# A minibinder for ribosomal protein uL16, substitution by substitution

Our target is the bacterial large ribosomal subunit protein uL16.

Target sequence: MLSPKKVKHRKQMKGRMTGAAHRGSTIVFGEYALKATECGKMTAQQIEAARIAINRTVKRGGQMWIRIFPDKPITKKPAETRMGKGKGSPEFWVAPIKPGRILYEITGIEESLAVKALTLAGNKLPFATTVISKRSSL

Starting binder: HESVIEHFLMLPKIYKENPEQAVENMFKILRRYFSPGERERILERFLREYAEKDPERAEEIKRLIEEEKSQ

Backbone model:
């Protein structure tokens, strides 16, 4: 069994965090994308629900990228009377969303199916979205 | 810490096709919000709990965590 040696590129990922030059507002990976048109927040559960909606629609075709990370903690207020310093742990985690943010990208499937998949994913979210294409107007 | 452990347990599921993204997200959270001692304790608990759910993927996730630590 052969194990090819990998180059050292994975050792250093510095461009990925900021050097994509896009704050998540343009398509980078796929051909079609779901883009937010309103402000909002996505919980980890909402991110998963939309992912499932895409997968159910495209089934085994194509490839998907999730462009957002639920990395901001939201704390619920403590028990009703305890508001002091607020050292409580986060209750859940969200991805903050601004208008123009790309949420999901897909490729490898026909346009009509991509639009359907992304539209259904958008229906899982608590803010308005639109489907865009890298080249064609949608 | 229970909230962050529950969140970390969801990340490999959300990023099923790209488990490296799950680990990258864990470390974004750890580096931003937790001290080095806390990070190690959280990772240890996560790995223990995740191994109970999916022992096979747990080995993959553990190796990705070790790679990210070596960054």
């Amino acid at each position: 069994m052969l194990s090819p040696k990998k180059v050292k590129h994975r050792k250093q990922m510095k461009g990925r965090m900021t050097g994509a030059a896009h704050r998540g507002s343009t398509i980078v990976f796929g051909e079609y994308a779901l883009k937010a048109t309103e402000c909002g927040k996505m919980t980890a559960q909402q991110i998963e629900a939309a992912r499932i909606a895409i997968n159910r629609t495209v089934k085994r075709g194509g490839q998907m990228w999730i462009r957002i990370f639920p990395d901001k903690p939201i704390t619920k207020k403590p028990a009703e009377t305890r508001m002091g310093k607020g050292k409580g742990s986060p209750e859940f985690w969200v991805a903050p969303i601004k208008p123009g943010r790309i949420l999901y990208e897909i490729t490898g499937i026909e346009e009509s199916l991509a639009v359907k998949a992304l539209t259904l994913a958008g229906n899982k979210l608590p803010f308005a979205t639109t489907v865009i294409s890298k080249r064609s107007s949608l | 810490h229970e909230s962050v452990i529950e969140h970390f347990l969801m990340l490999p599921k959300i990023y099923k096709e790209n488990p490296e993204q799950a680990v990258e997200n864990m470390f974004k959270i750890l580096r931003r919000y937790f001290s080095p001692g806390e990070r190690e304790r959280i990772l240890e608990r996560f790995l223990r709990e995740y191994a109970e759910k999916d022992p096979e993927r747990a080995e993959e996730i553990k190796r990705l965590i070790e790679e990210e630590k070596s960054q």

Every structure and outcome here is a model's prediction, untested by experiment.

## 1. R32M

We begin in the binder's second helix, where Arg32 makes no lasting contact with the target. Replacing it with methionine is expected to make little difference. Met32 also stays out of contact, so the charge here seems unimportant. We keep the starting design.

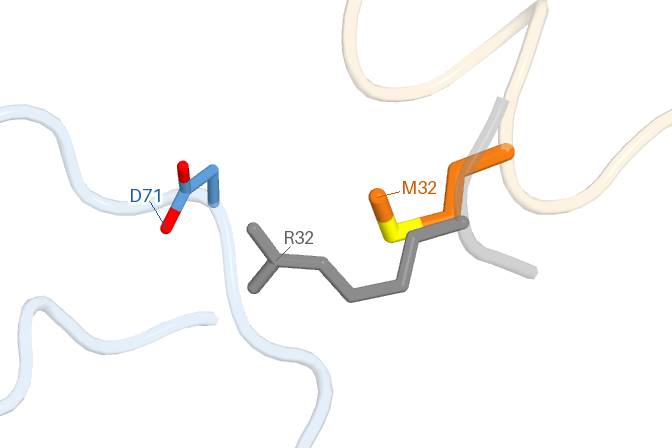
R32M near the target's Asp71, with the old side chain gray, the new one orange and target residues blue. Only one of the repeated predictions is pictured each time, with dashes for its possible hydrogen bonds; some don't hold up in repeat predictions, and the text doesn't count them.

## 2. E17Y + Q21R

The binder's loop residue Glu17 grazes the target's Arg51 and Asn55, while Gln21, in helix two, brushes the target's Ile66 and Phe69. Together, these substitutions are expected to hurt. The mutant cannot be placed reliably on the target. Added bulk or positive charge near that arginine might be responsible, but we cannot separate the changes.

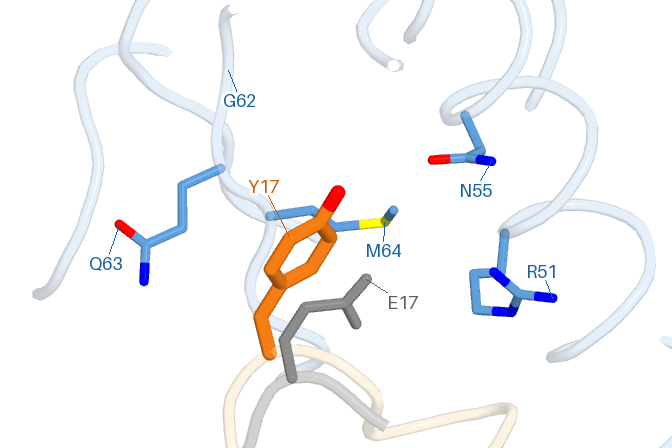
E17Y with the target's Arg51, Asn55 and Met64.

## 3. V4I

In the binder's first helix, Val4 rests against the target's Trp93. Isoleucine here is expected to help. It keeps that contact, and its extra carbon probably covers more of the tryptophan ring. This mutant becomes the running best.

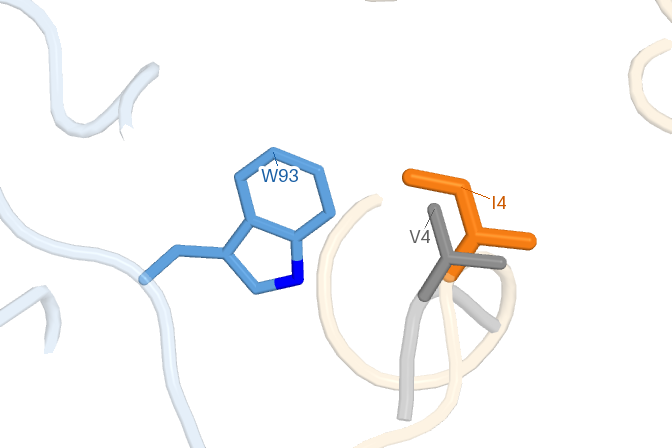
V4I beside the target's Trp93.

## 4. Y15F

The binder's Tyr15, in the loop after helix one, lies against the target's Ile66 and Phe69 and hydrogen-bonds to the backbone of its Ile68. Removing the hydroxyl is expected to hurt badly. No dependable binding arrangement emerges, so this particular design may lean on that hydrogen bond. We keep tyrosine.

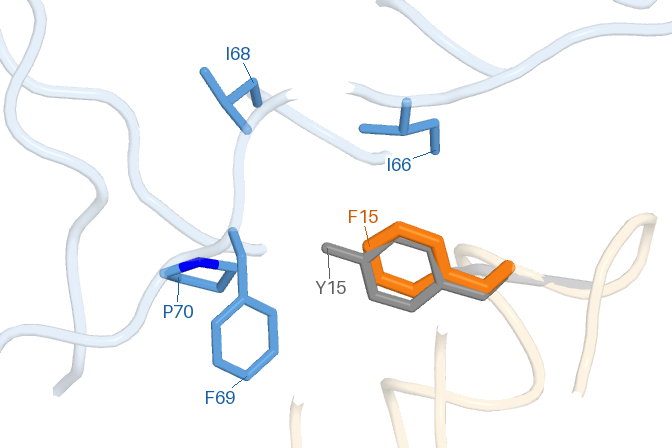
Y15F with the target's Ile66, Ile68 and Phe69.

## 5. L11I

Leu11, on the binder's first helix, only skims the target's Pro70. Its isomer isoleucine is expected to leave things about level. Both Ile11 and the binder's Ile29 now reach the target's Phe69, but the binder's Lys28 loses a salt bridge to the target's Asp71. Perhaps these effects cancel. Leucine stays.

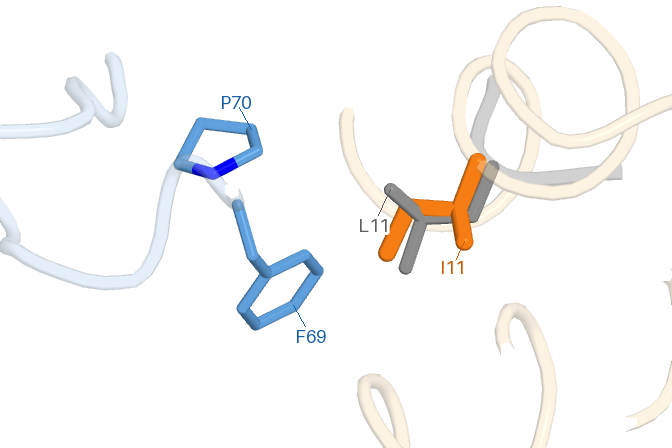
L11I with the target's Phe69 and Pro70.

## 6. S3T + F34Y

Neither Ser3, in helix one, nor Phe34, just after helix two, holds a steady target contact in the running best. The pair of substitutions is expected to help, and we carry both forward.

Each new side chain lightly touches the target's Trp93. Meanwhile, the target's Arg51 trades a salt bridge with the binder's Glu17 for a hydrogen bond involving the backbone at the binder's Lys13. Better enclosure of the tryptophan may contribute, though neither substitution can take the credit alone.

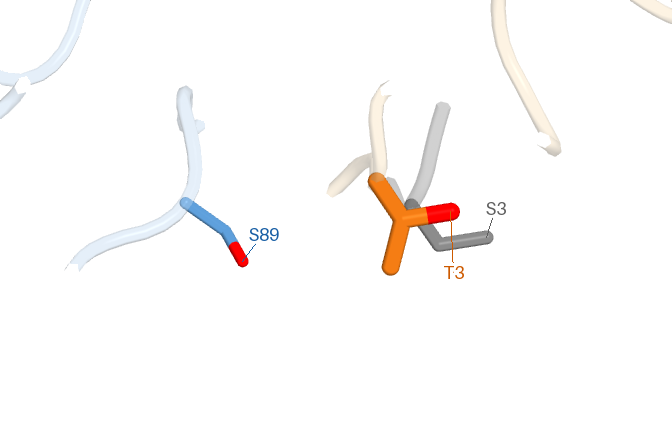
S3T near the target's Ser89.

## 7. Y15F

Now the same loop substitution meets the updated binder, where Tyr15 still touches the target's Ile66 and Phe69 and bonds to its Ile68 backbone. It is expected to hurt severely, and we set it aside.

Phe15 retains only the Phe69 contact. The binder's Met10 also leaves the target's Gln45, and its Gln21 loses a hydrogen bond to the target's Ile66 backbone. In this setting, the hydroxyl may help seat the surrounding residues.

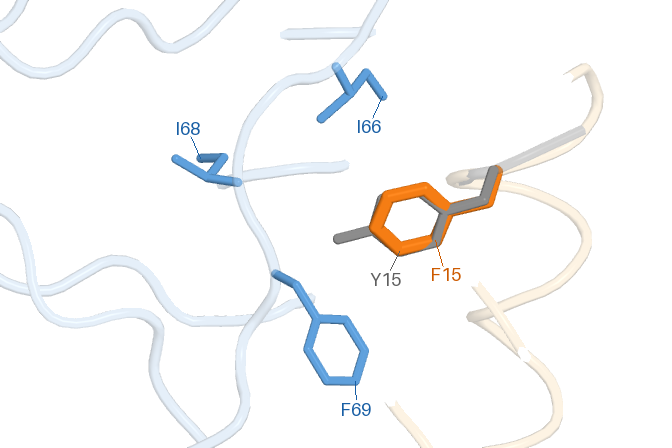
Y15F with the target's Ile66, Ile68 and Phe69, the old binder superimposed on the new pose.

## 8. I14T + E17P

Ile14, ending the binder's first helix, sits against Ala44 and Glu48 on a target helix. The binder's Glu17 grazes the target's Asn55 and Met64. This combination is expected to hurt a great deal, and the mutant finds no convincing placement. Threonine offers less nonpolar surface and proline constrains the loop, so either could be the cause.

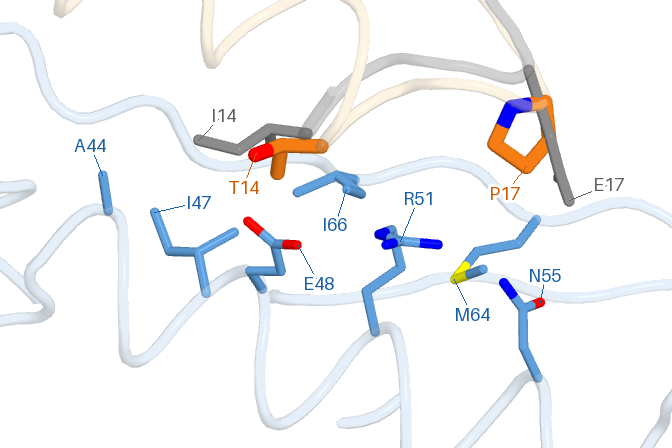
I14T + E17P with target residues including Ala44, Glu48, Asn55 and Met64.

## 9. R41E

Next comes a charge reversal at Arg41, in the binder's third helix, which has no regular target partner. It is expected to hurt, so arginine stays. Glu41 touches nothing on the target either, yet the hydrogen bond between the binder's Lys13 and the target's Arg51 disappears. Local contacts do not explain this result.

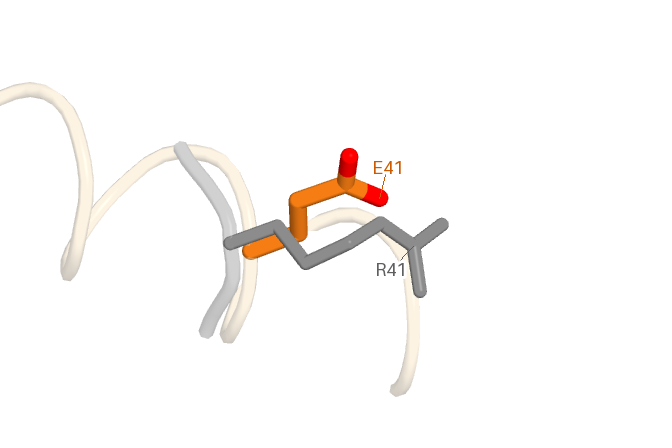
R41E, with no target residue close enough to show.

## 10. P12V

Pro12 lies within the binder's first helix, without a persistent target contact. Valine is expected to help, giving us a new running best.

Val12 makes no contact itself, but the binder's Ile14 gains the target's Ile47. The binder's Met10, Lys13 and Gln21 lose links to the target's Gln45, Arg51 and Ile66, respectively. Proline cannot donate a backbone hydrogen bond, so replacing it plausibly lets the helix settle differently.

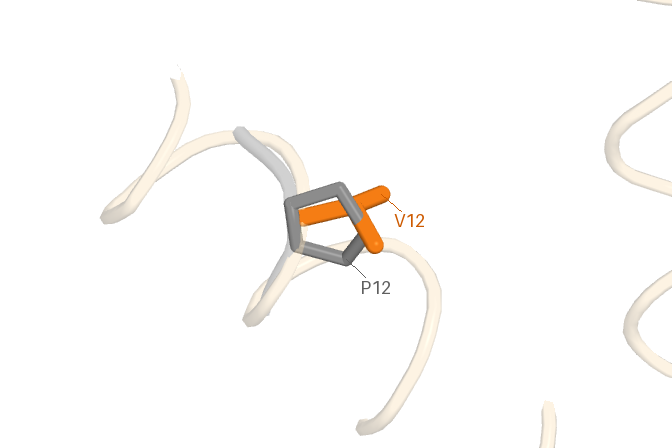
P12V, with no target residue within drawing range.

## 11. Y15M + N25L

The binder's Tyr15 and Asn25, the latter on helix two, both touch the target's Phe69, and the tyrosine also engages its Ile66 and Ile68. This mutant is expected to hurt markedly, and we drop it.

Both replacements still meet Phe69, but the other two links vanish, and the binder's Ile14 leaves the target's Ala44. Flexible methionine may fill this site less well than a ring, although leucine could share the blame.

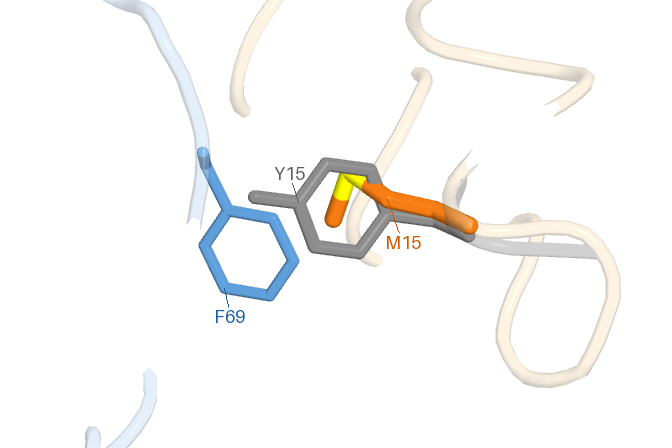
Y15M beside the target's Phe69, with the old binder overlaid on the new pose.

## 12. H7N

His7, on the binder's first helix, hydrogen-bonds to the backbone of the target's Pro70 and nestles against that proline and Trp93. The smaller asparagine is expected to help, and we adopt it.

The binder shifts, with Asn7 preserving the hydrogen bond and the Trp93 contact. The binder's Thr3 now bonds to the target's Pro90 backbone and touches its Glu91, while the binder's Leu11 moves from the target's Pro70 to Phe69. A compact hydrogen-bond donor seems to allow a better fit.

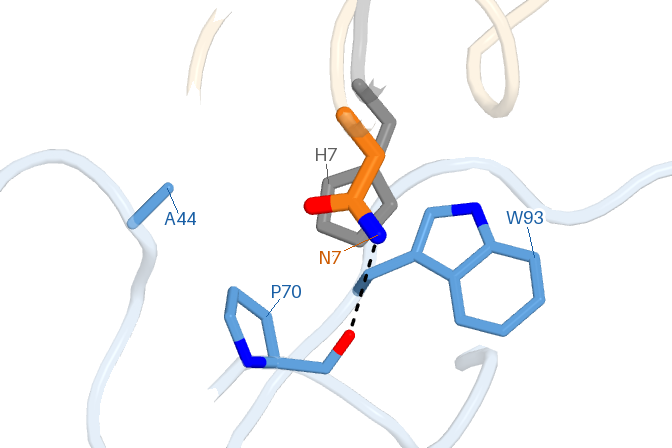
H7N with the target's Ala44, Pro70 and Trp93.

## 13. N25D + K53E

The binder's Asn25 leans on the target's Phe69, whereas Lys53, in helix three, has no steady partner on the target. Making both acidic is expected to hurt greatly. The mutant's position becomes uncertain. Aspartate may be costly to bury against an aromatic ring, but it is not tested alone.

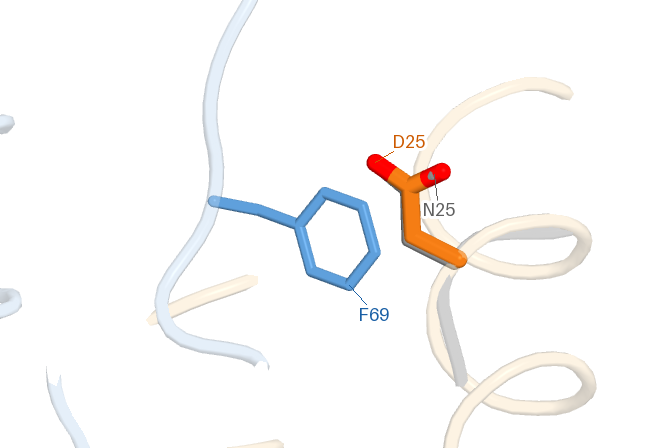
N25D beside the target's Phe69, with the mutant superimposed on the earlier pose.

## 14. L11F

Here we enlarge the binder's Leu11, currently against the target's Phe69. Phenylalanine is expected to hurt heavily, so leucine remains.

Phe11 meets the target's Pro70 instead. The binder's Thr3, Asn7 and Tyr15 lose hydrogen bonds to the target backbone at Pro90, Pro70 and Ile66, respectively. The ring is probably too bulky for a space that accepts leucine or isoleucine.

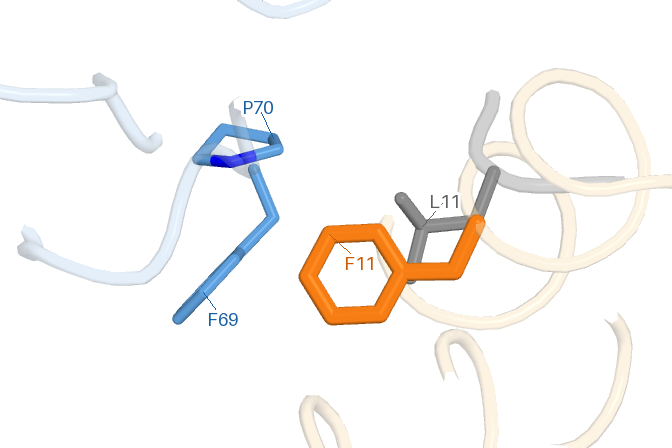
L11F with the target's Phe69 and Pro70.

## 15. N7F

The binder's Asn7 bonds to the target's Pro70 backbone and touches its Trp93. A phenyl ring here is expected to hurt substantially, and we keep asparagine.

Phe7 contacts the target's Ala44, Pro70 and Trp93, but the hydrogen bond is gone. The binder's Thr3, Tyr15 and Lys28 also lose contacts. Histidine and asparagine can both satisfy that target carbonyl, and extra packing apparently cannot make up for leaving it unpaired.

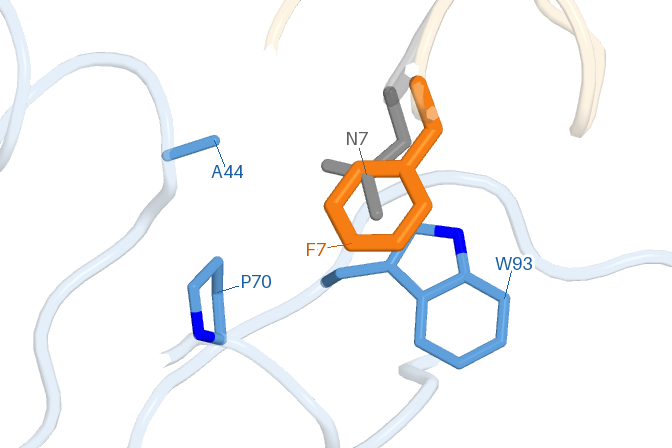
N7F with the target's Ala44, Pro70 and Trp93.

## 16. K16P

Lys16, in the binder's loop after helix one, makes only glancing contact with the target's Arg51. Proline is expected to hurt sharply, and no trustworthy complex emerges. Its rigid backbone may distort the loop that presents the neighboring residue 15. Lysine stays.

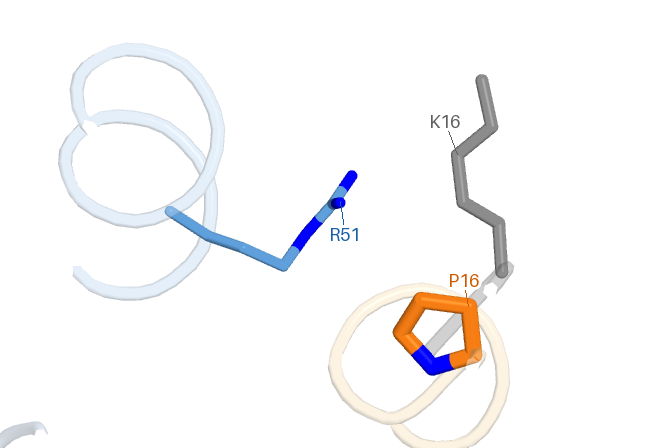
K16P near the target's Arg51.

## 17. Y34R

The binder's loop residue Tyr34 now rests on the target's Trp93. Arginine in its place is expected to hurt considerably, so we retain the ring.

Arg34 forms a salt bridge with the target's Glu91, but the binder shifts and its Thr3 loses the hydrogen bond to the target's Pro90. The new charge pair seems a poor exchange for aromatic packing.

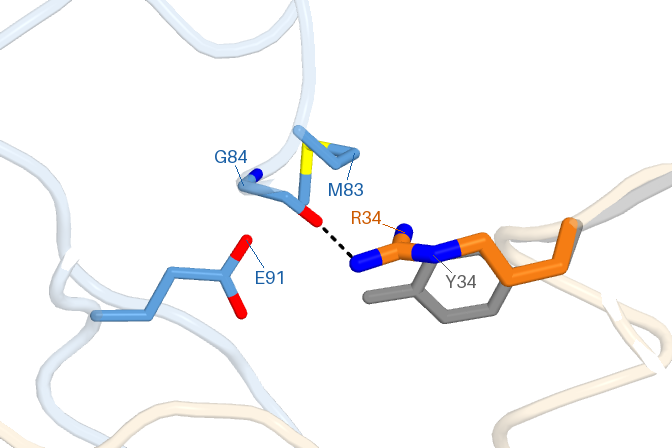
Y34R with the target's Met83, Gly84 and Glu91, the old binder overlaid on the new pose.

## 18. T3S + Y15F

The binder's Thr3 hydrogen-bonds to the target's Trp93 and Pro90 backbone, and touches its Pro90 and Glu91. The binder's Tyr15 bonds to the target backbone at Ile66 and Ile68 while lying against Ile66 and Phe69. This pair is expected to help, and becomes the running best.

Ser3 keeps both hydrogen bonds and the Glu91 contact. Phe15 gives up its hydrogen bonds but holds both packing partners. So the hydroxyl is dispensable here, despite the earlier results. The intervening substitutions, or serine itself, may let the ring sit well without it.

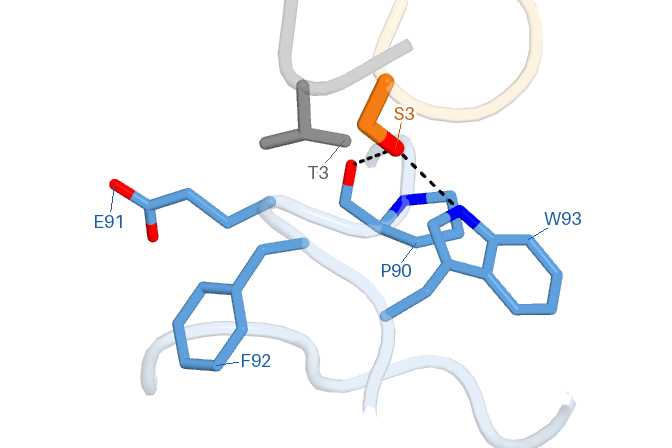
T3S with the target's Pro90, Glu91, Phe92 and Trp93.

## 19. F15Y + N25A

The binder's Phe15 touches the target's Ile66 and Phe69, and its Asn25 also meets Phe69. Restoring tyrosine while trimming asparagine is expected to hurt badly, and we keep neither change.

Tyr15 regains the bond to the target's Ile68 backbone, and Ala25 still reaches Phe69. However, the binder's Leu11 slips from the target's Phe69 to Pro70, and its Ile14 leaves the target's Ala44 and Glu48. Either substitution might have unsettled this cluster.

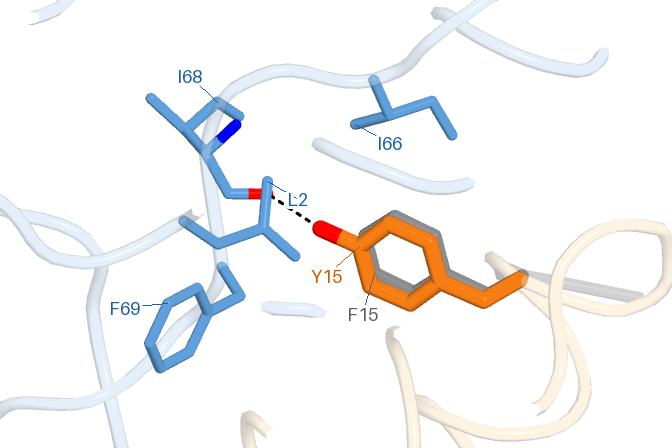
F15Y with the target's Ile66, Ile68 and Phe69.

## The resulting binder

The overall best is mutant 18, which carries V4I + H7N + P12V + Y15F + F34Y relative to the start. It is predicted to be far better than that design, with a confidently modelled interface.

Final binder: HESIIENFLMLVKIFKENPEQAVENMFKILRRYYSPGERERILERFLREYAEKDPERAEEIKRLIEEEKSQ

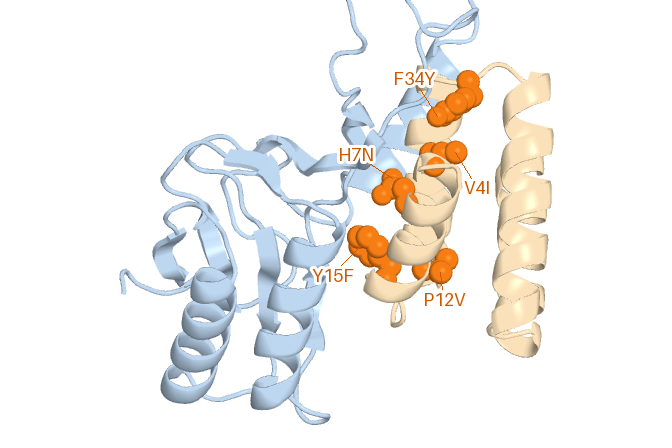
The final complex, with the target pale blue, the binder pale orange and side chains that differ from the start as orange spheres.

So what does uL16 want? The predictions favor snug packing around two of its aromatic residues. The target's Trp93 is surrounded by the binder's Ile4, Asn7, Ile29, Tyr33 and Tyr34, with isoleucine preferred to valine at 4 and a ring preferred to arginine at 34. The target's Phe69 takes a medium aliphatic side chain at binder position 11 and an aromatic one at 15, whose hydroxyl matters only in some backgrounds. The binder's Asn25 also sits there, and every mutant replacing it fares much worse, though always with a second substitution.

The predictions also favor small polar side chains at binder positions 3 and 7, bonding to the target backbone at Pro90 and Pro70. The binder's nonpolar Met10 and Ile14 cover the target helix around Ala44.

They disfavor phenylalanine at binder positions 7 and 11, proline at 12 and 16, and glutamate at 41. Finally, they suggest judging each substitution in its current setting, because a new contact can cost better ones nearby.